Student: Which surface of the target does this nanobody cover?

Tutor: It lies across the C-terminal helix and a neighbouring loop of a transcriptional regulator from Thermoprotei. All structures and binding changes here come from a prediction model's assessment of each interface, not from measurement.

Student: The target sequence is: MGLVSSLSDKVAEVLSSKTRVKILKLLCEHGSLNISAIVRLTKLNHKVVKKGLQYLIEQGVIYEISLGRVKTYRLNPANPVARVIYELFTS

The starting binder is: QVQLQESGGGLVQAGGSLRLSCAASGRTDSISRMGWFRQAPGKEREFVAAVMRLIGKTYNADSVKGRFTISRDNAKNTVSLQMNSLKPEDTAVYYCAAQVFGTPRPDEYDYWGQGTQVTVSS

Predicted starting complex, target first:
Amino acid sequence: MGLVSSLSDKVAEVLSSKTRVKILKLLCEHGSLNISAIVRLTKLNHKVVKKGLQYLIEQGVIYEISLGRVKTYRLNPANPVARVIYELFTS
Amino acid sequence: QVQLQESGGGLVQAGGSLRLSCAASGRTDSISRMGWFRQAPGKEREFVAAVMRLIGKTYNADSVKGRFTISRDNAKNTVSLQMNSLKPEDTAVYYCAAQVFGTPRPDEYDYWGQGTQVTVSS
């Protein structure tokens, strides 16, 4: 359980979905985006994007900010997996 | 929230070596990249070298490749710049800089040290 550093295993799991990779790359590039922008930029189905976002929120890799009715998503700087992913995609 | 303190500058003869060090304190877990910049009198500040905190990838300006080596020690929150084969053209004030999470512009650093003078005599 601790032999394979849980960080590297968690990073691999998060990045095992093309949807999640596309979302994360966009968030690294743009800082934050709402779901409509993510759907438009990834050219993926809205349901697929929403499931990817829900997974990333559940794992604590991203978080949601609400500004009135507008919801935006960004990488969570407190999460070690998010920090590694940020460095990978901005290297 | 992040403070940077440089050390190791000074006067050295051409062909010599010098090692700069930069200690980071404060919210160091927010740092994604640390680097060195330099500015000679009358010139614009220029990039020298950088290293990513977690993945360890390094970058060097072409003008210093093969001569300067950046390294990091995450346990001490320090980066170092080993400068070999120094030339008079390397004379400048050297600045440590840190980029924090969420600012993915490689030339935009959020925190800066006060600078340390490196003077290379002929």
């Amino acid at each position: 359980m601790g032999l394979v550093s849980s960080l590297s295993d968690k990073v691999a799991e998060v990045l095992s979905s093309k949807t999640r990779v596309k979302i994360l790359k966009l968030l690294c590039e743009h800082g934050s985006l709402n779901i409509s922008a993510i759907v438009r930029l990834t050219k993926l189905n809205h349901k697929v994007v929403k499931k990817g976002l829900q997974y990333l929120i559940e794992q604590g890799v991203i978080y949601e900010i609400s500004l009135g009715r507008v919801k935006t998503y960004r990488l969570n700087p407190a999460n070690p997996v998010a920090r590694v992913i940020y460095e990978l995609f901005t290297s | 929230q992040v403070q940077l303190q440089e050390s190791g500058g000074g006067l050295v003869q051409a062909g010599g070596s010098l090692r700069l060090s930069c200690a980071a304190s404060g919210r160091t877990d927010s740092i994604s990249r640390m680097g060195w910049f330099r500015q000679a009198p009358g010139k614009e500040r220029e990039f020298v070298a950088a290293v990513m905190r977690l993945i360890g990838k390094t970058y060097n300006a072409d003008s210093v490749k093969g001569r300067f080596t950046i390294s990091r020690d995450n346990a001490k929150n320090t980066v170092s710049l080993q400068m070999n084969s120094l030339k008079p053209e390397d004379t400048a004030v050297y600045y440590c800089a840190a980029q924090v999470f969420g600012t993915p512009r490689p030339d935009e650093y959020d925190y800066w040290g006060q600078g340390t003078q490196v003077t290379v005599s002929s």

Numbering runs sequentially along each chain, not by an antibody scheme. Mutations are always in the binder, and each design is compared with the parent, the best so far.

Binder Leu54 touches target Arg83, Val84 and Glu87, Ile55 touches target Glu87 and Leu88, and Thr103's backbone hydrogen-bonds to target Tyr86. Explain what Leu54→Gln/Ile55→Val/Thr103→Ile does to binding.

Tutor: It impairs predicted binding, so the parent stays. Gln54 and Val55 keep the same partners, but Ile103 loses the hydrogen bond. Polar glutamine may suit target Val84 poorly, though no mutation is isolated here.

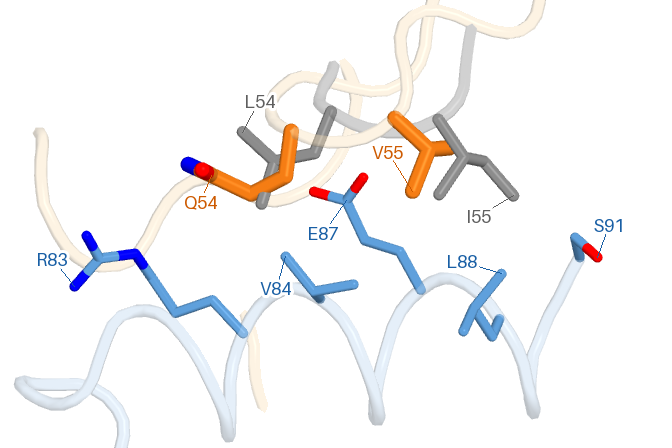
Leu54→Gln/Ile55→Val beside target Arg83, Val84, Glu87 and Leu88, with old side chains gray, new ones orange and target residues blue. Only one of the repeated predictions is pictured each time, with dashes for its possible hydrogen bonds; the text follows the consensus of the predictions, so the two can differ.

Student: True or false: Thr103→Tyr, at that CDR3 backbone link to target Tyr86, would boost affinity.

Tutor: False; predicted affinity stays about level, and the mutation is left out. Tyr103 rests against target His30 and Gly31, perhaps offsetting the hydrogen bond it gives up.

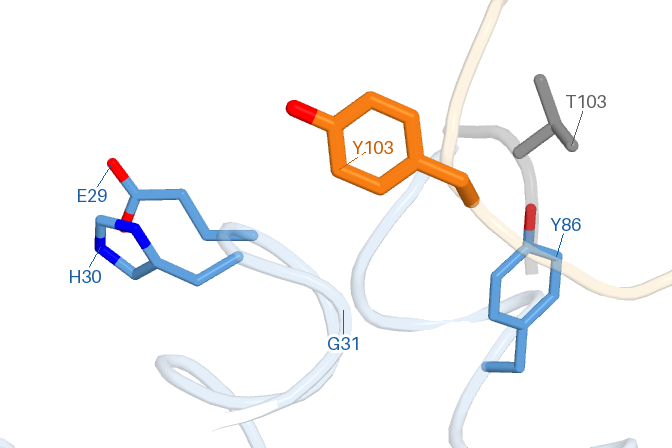
Thr103→Tyr with target His30, Gly31 and Tyr86.

Student: Binder Ser32, in CDR1, sits against target Tyr86. Does the Ser32→Gly design lose affinity?

Tutor: Yes, a great deal is predicted to be lost, and the binder finds no reliable placement. Glycine probably removes a small supporting contact and loosens the loop.

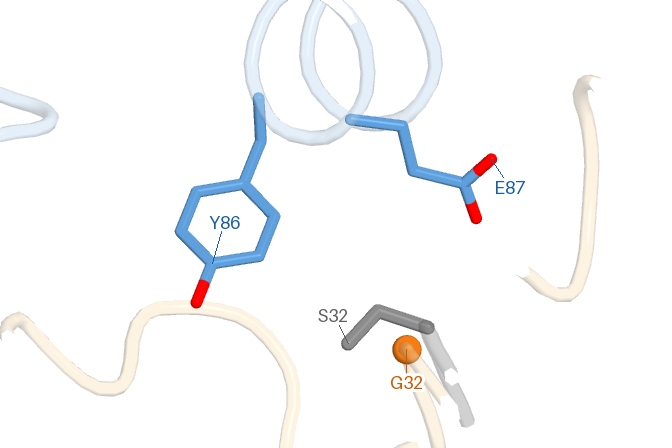
Ser32→Gly with target Tyr86 and Glu87.

Student: Binder Phe101 touches target Leu75, Asn76, Pro77, Ala82, Arg83 and Tyr86, near Thr103's backbone bond. Is Phe101→Tyr/Thr103→Tyr likely to make the binder stickier?

Tutor: Yes, it is predicted to be stickier, and becomes the parent. Tyr101 stays against target Pro77, Arg83 and Tyr86 and adds a hydrogen bond to Glu87, while binder Asp29's backbone bonds to target Arg83. Tyr103 makes only glancing contacts and changes little alone, so Tyr101's hydroxyl is the likelier cause.

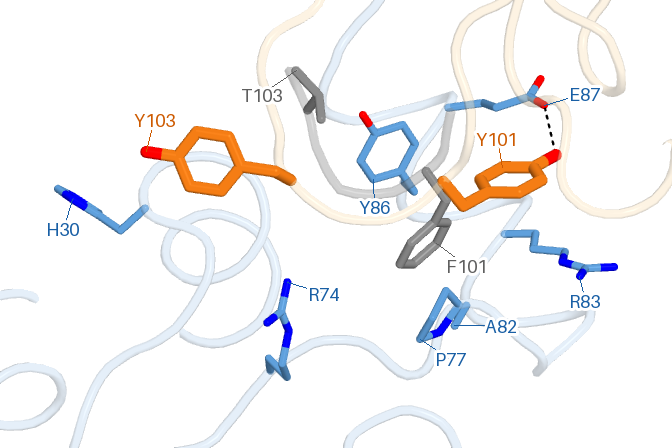
Phe101→Tyr/Thr103→Tyr with target His30, Pro77, Arg83, Tyr86 and Glu87.

Student: Classify the effect of Ser32→Ala, at the serine touching target Tyr86, as increased, decreased or unchanged binding.

Tutor: Essentially unchanged in the prediction, so serine stays. Alanine still meets that ring, suggesting that a small side chain matters more here than the hydroxyl.

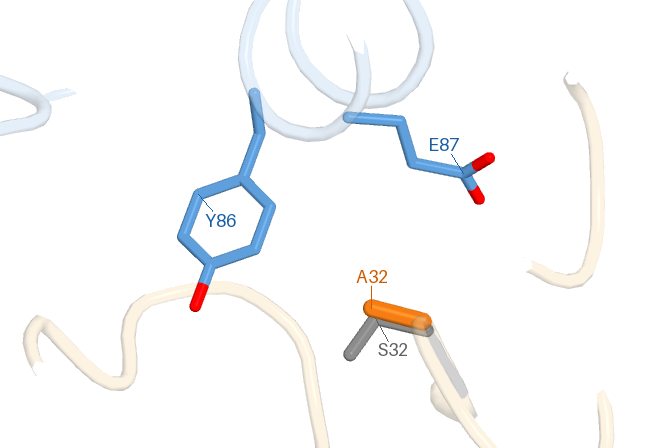
Ser32→Ala with target Tyr86 and Glu87.

Student: Binder Tyr59, in CDR2, just grazes target Ser91. Which direction does binding move with Tyr59→Lys?

Tutor: Upward, as modelled, and Lys59 is carried forward. It has no lasting target contact, but hydrogen bonds appear from binder Arg33 to target Thr90 and from binder Gln99 to target Tyr86. The benefit may be indirect.

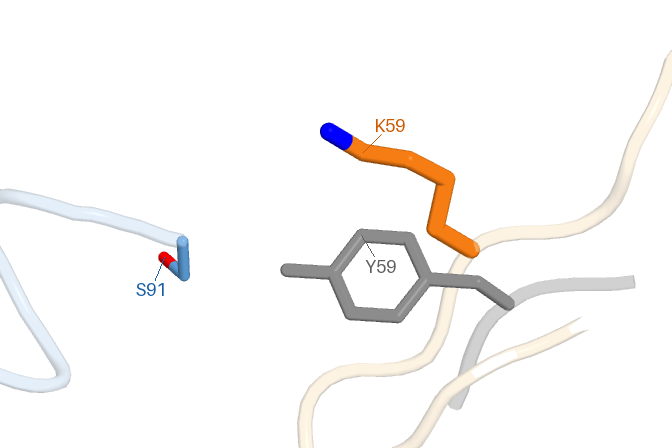
Tyr59→Lys with target Ser91.

Student: Binder Leu54 still spans target Arg83, Val84 and Glu87. Explain what Leu54→Val does.

Tutor: It severely impairs predicted binding. Val54 keeps its packing and backbone bond with target Glu87 but loses Arg83 and Val84. Valine is hydrophobic too, but apparently too short.

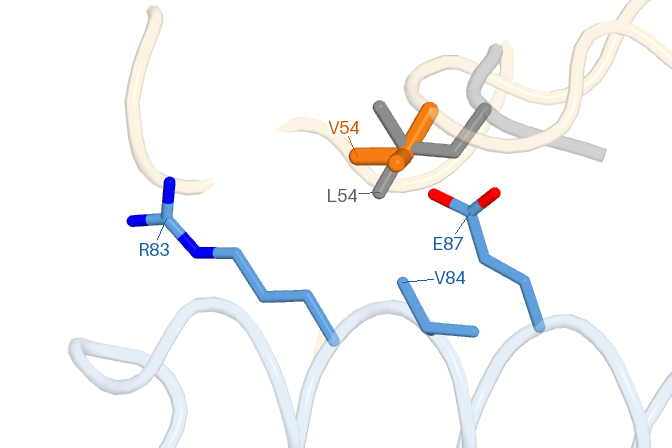
Leu54→Val with target Arg83, Val84 and Glu87.

Student: Binder Gly102 brushes target Pro77 and Tyr86, and Pro104 lies against target Cys28 and Gly31. True or false: Gly102→Asn/Pro104→Trp would boost affinity.

Tutor: False; computed affinity goes down. Neither new residue holds a steady contact. Glycine's flexibility, proline's rigidity or both may give CDR3 the shape that fits here.

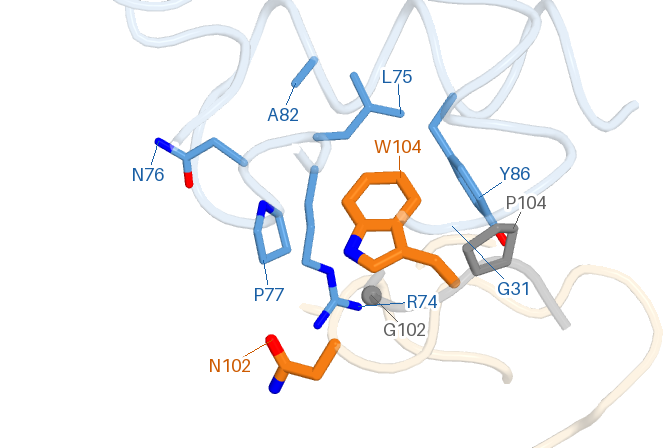
Gly102→Asn/Pro104→Trp with target Gly31, Arg74, Pro77 and Tyr86.

Student: Does Leu54→Lys, replacing the leucine on target Arg83, Val84 and Glu87, lose affinity?

Tutor: Yes, predicted affinity falls sharply, with no dependable binding arrangement. Lysine has the length, but probably brings an unwelcome charge beside the target's positive Arg83 and nonpolar Val84.

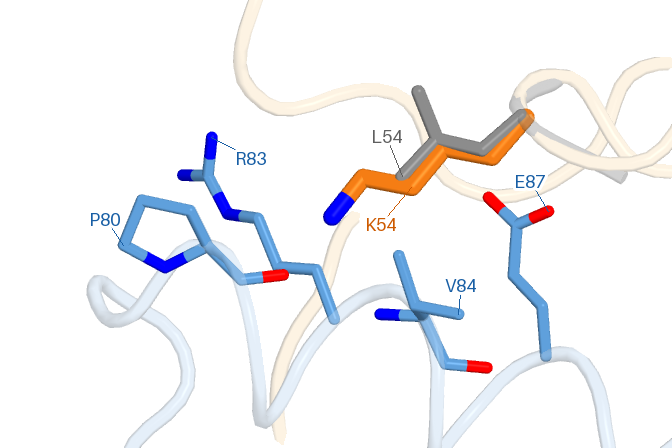
Leu54→Lys laid onto the parent's pose, with target Arg83, Val84 and Glu87.

Student: Binder Asp29's backbone bonds to target Arg83, and binder Ser32 touches target Tyr86. Tyr103 now bonds to target His30's backbone and touches Gly31. Is Asp29→Arg/Ser32→Asp/Tyr103→Phe likely to be stickier?

Tutor: No, it is expected to be far less sticky, and no trustworthy complex emerges. Arg29 could repel target Arg83, Asp32 puts charge against an aromatic ring, and Phe103 lacks a hydroxyl. Any of these might contribute.

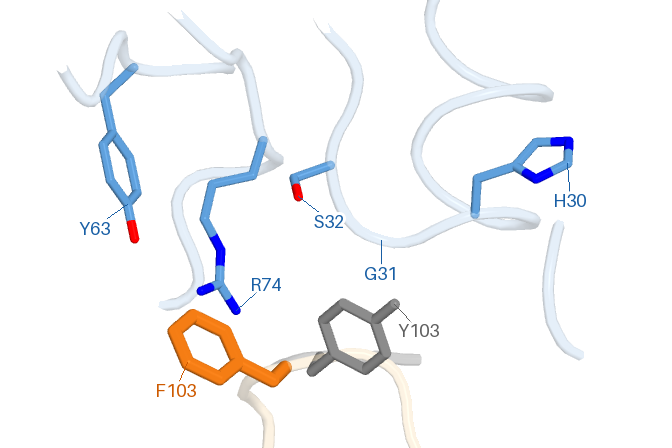
Tyr103→Phe laid onto the parent's pose, with target His30, Gly31 and Arg74.

Student: Binder Ser30 skims target Arg83, while Tyr103 and Pro104 cover target Cys28, His30 and Gly31. How would you classify binding with Ser30→His/Tyr103→Phe/Pro104→Ala?

Tutor: Decreased, by prediction. The new histidine still only skims target Arg83, and Phe103 and Ala104 make faint contacts. Losing the tyrosine's hydrogen bond and the proline's packing plausibly loosens this edge.

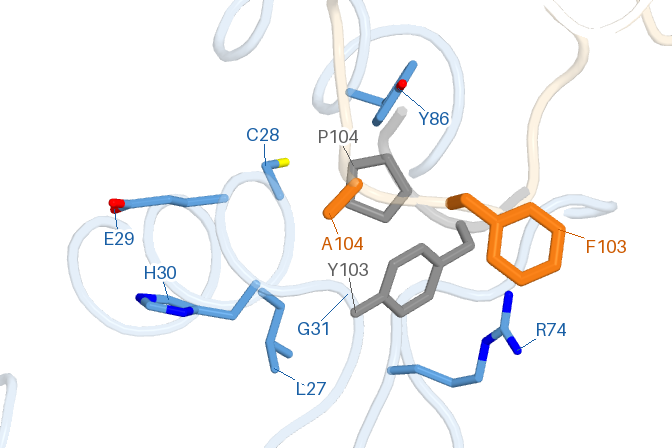
Tyr103→Phe/Pro104→Ala with target Cys28, His30, Gly31 and Tyr86.

Student: Binder Ser30, Lys57 and Pro106 scarcely reach target Arg83, Ser91 and Thr90, respectively. Which way does binding move with Ser30→Asp/Lys57→Thr/Pro106→Lys?

Tutor: Upward in the prediction, making this the parent. Asp30 forms a salt bridge with target Arg83 and Lys106 settles against target Thr90, while Thr57 remains peripheral. Both new contacts could help, though their shares cannot be separated.

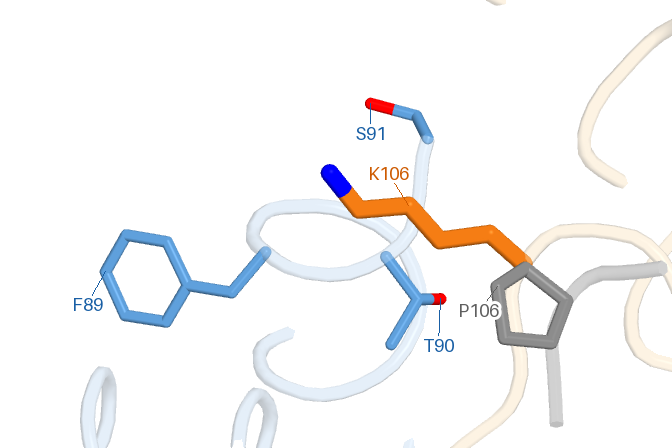
Pro106→Lys with target Phe89, Thr90 and Ser91.

Student: Binder Arg53 sits near the like-charged target Arg83. Tyr101 touches target Arg83 and Tyr86 and bonds to Glu87. Explain what Arg53→Ile/Tyr101→Arg does.

Tutor: It greatly impairs modelled binding, leaving the binder's position uncertain. Any relief from removing Arg53 may be outweighed by trading an aromatic ring for another positive charge beside target Arg83, but neither mutation is seen alone.

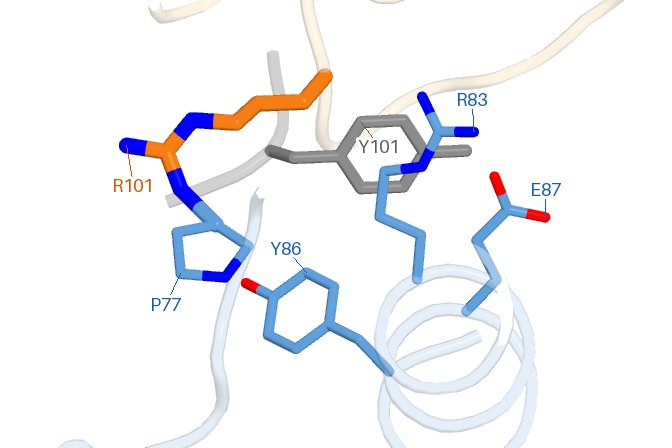
Tyr101→Arg with target Pro77, Arg83, Tyr86 and Glu87.

Student: Binder Arg33 lies against target Thr90, hydrogen-bonding to its backbone and side chain. True or false: Arg33→Tyr would boost affinity.

Tutor: False; predicted affinity drops steeply, and no convincing placement remains. Tyrosine probably cannot replace arginine's flexible reach and multiple hydrogen-bond donors at the helix end.

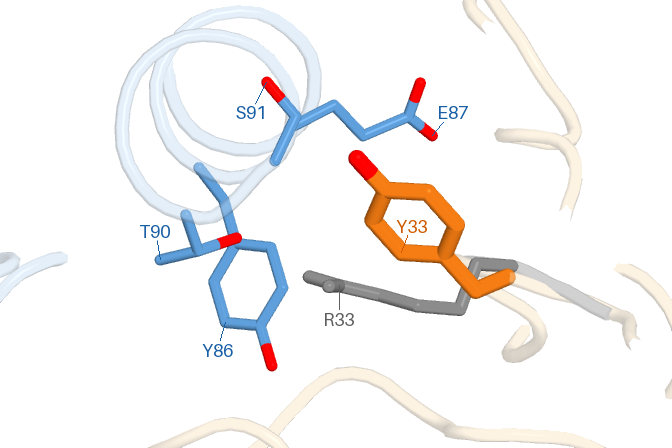
Arg33→Tyr laid onto the parent's pose, with target Glu87, Thr90 and Ser91.

Student: Binder Ser32 rests on target Tyr86, and Gly102 lightly touches target Pro77 and Tyr86. Does the Ser32→Tyr/Gly102→Asp design lose affinity?

Tutor: Yes, the computed loss is large. Tyr32 reaches target Tyr86, Glu87 and Thr90, and Asp102's backbone bonds to target Tyr86. However, binder Arg33 loses its whole hold on target Thr90. The bulky tyrosine may displace something more valuable than it adds.

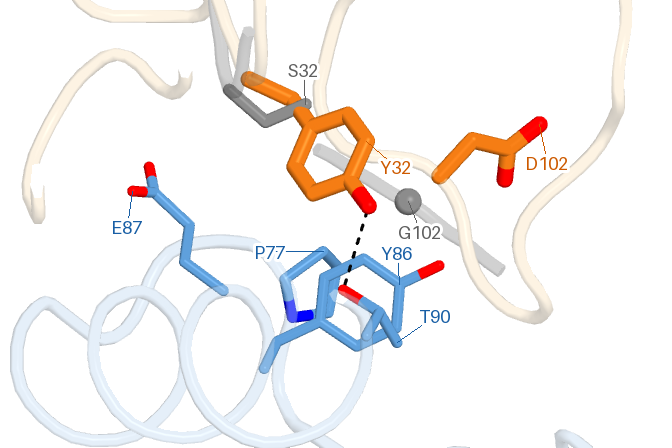
Ser32→Tyr/Gly102→Asp with target Pro77, Tyr86, Glu87 and Thr90.

Student: Binder Leu54 covers target Arg83, Val84 and Glu87, and Pro104 now touches target Cys28, Gly31 and Tyr86. Is Leu54→Tyr/Pro104→Arg likely to be stickier?

Tutor: No, it is predicted to be much less sticky. Tyr54 bonds to target Arg83 but leaves Val84. Arg104 bonds to the backbones of target Cys28 and Phe89, while Tyr103 loses its bond to target His30. The added polar contacts seemingly cannot repay the disturbed fit.

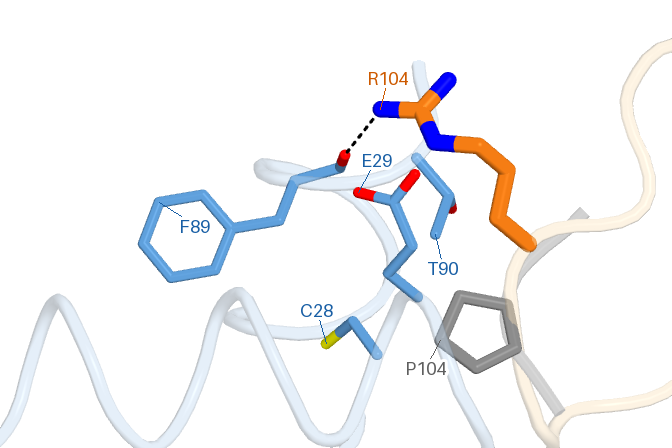
Pro104→Arg with the parent laid onto the new pose, beside target Cys28, Phe89 and Thr90.

Student: Classify the effect of Tyr101→Val, which replaces the ring contacting target Arg83, Tyr86 and Glu87.

Tutor: Predicted binding is strongly decreased. Val101 touches target Pro77, Arg83 and Tyr86 but cannot bond to Glu87, and binder Asp29 and Tyr103 lose their hydrogen bonds too. The tyrosine probably braces the surrounding interface.

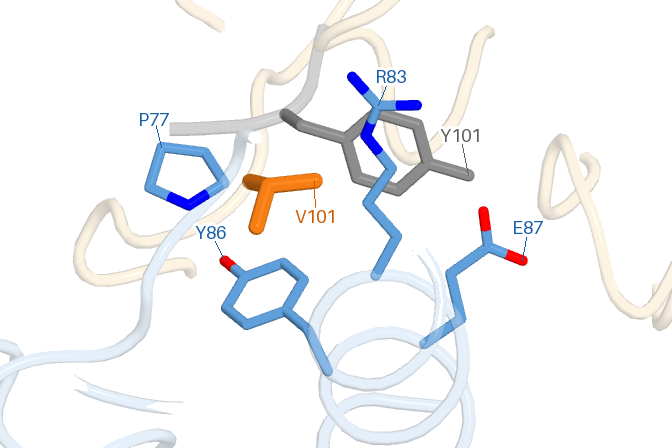
Tyr101→Val with target Pro77, Arg83, Tyr86 and Glu87.

Student: Binder Lys106 leans on target Thr90. Which direction does binding move with Lys106→Asn?

Tutor: Downward, as computed, so lysine stays. Asn106 makes no persistent contact, suggesting that lysine's long chain provides the needed reach.

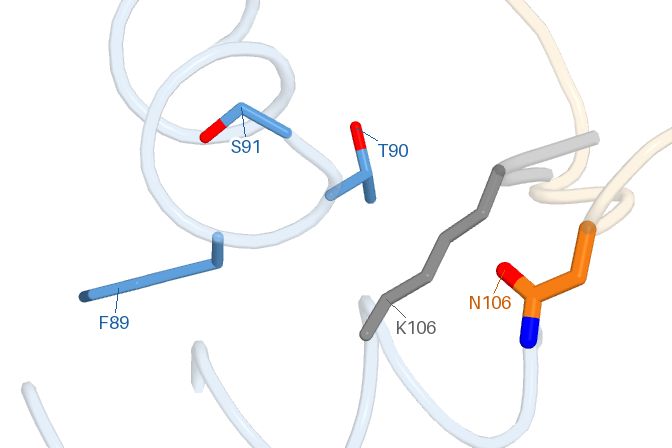
Lys106→Asn with target Phe89, Thr90 and Ser91.

Student: Which design is best overall?

Tutor: The one carrying Ser30→Asp/Lys57→Thr/Tyr59→Lys/Phe101→Tyr/Thr103→Tyr/Pro106→Lys. It is predicted to bind far better than the starting binder, with a confidently modelled interface.

Its sequence is: QVQLQESGGGLVQAGGSLRLSCAASGRTDDISRMGWFRQAPGKEREFVAAVMRLIGTTKNADSVKGRFTISRDNAKNTVSLQMNSLKPEDTAVYYCAAQVYGYPRKDEYDYWGQGTQVTVSS

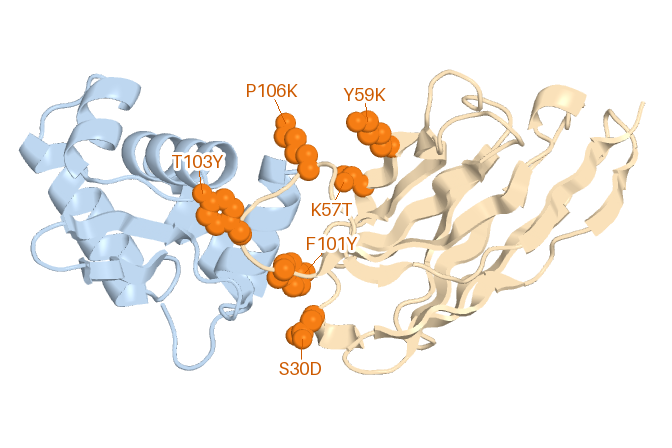
The whole final complex, with the target pale blue, the binder pale orange and side chains that differ from the start as orange spheres.

Student: What does this target want from a binder?

Tutor: The predictions favor a grip along the target helix at Arg83, Val84, Tyr86, Glu87 and Thr90. On the binder, that means tyrosine at 101 for ring packing and a hydrogen bond, leucine at 54 for nonpolar reach, arginine at 33 for the helix end, and a small serine or alanine at 32.

Around that core, they favor binder Asp30 opposite target Arg83, a long Lys106 against target Thr90, and Tyr103 and Pro104 over target Cys28, His30 and Gly31, though the evidence for positions 30, 103 and 104 comes from combined mutations. Binder Lys59 is favored without a direct contact to explain it.

They disfavor glycine at 32, a shorter or positively charged residue at 54, and losing the ring at 101 or the arginine at 33. Bulk or charge at 32 and extra positive charge near target Arg83 also look risky, as do new hydrogen bonds gained at the expense of the existing fit.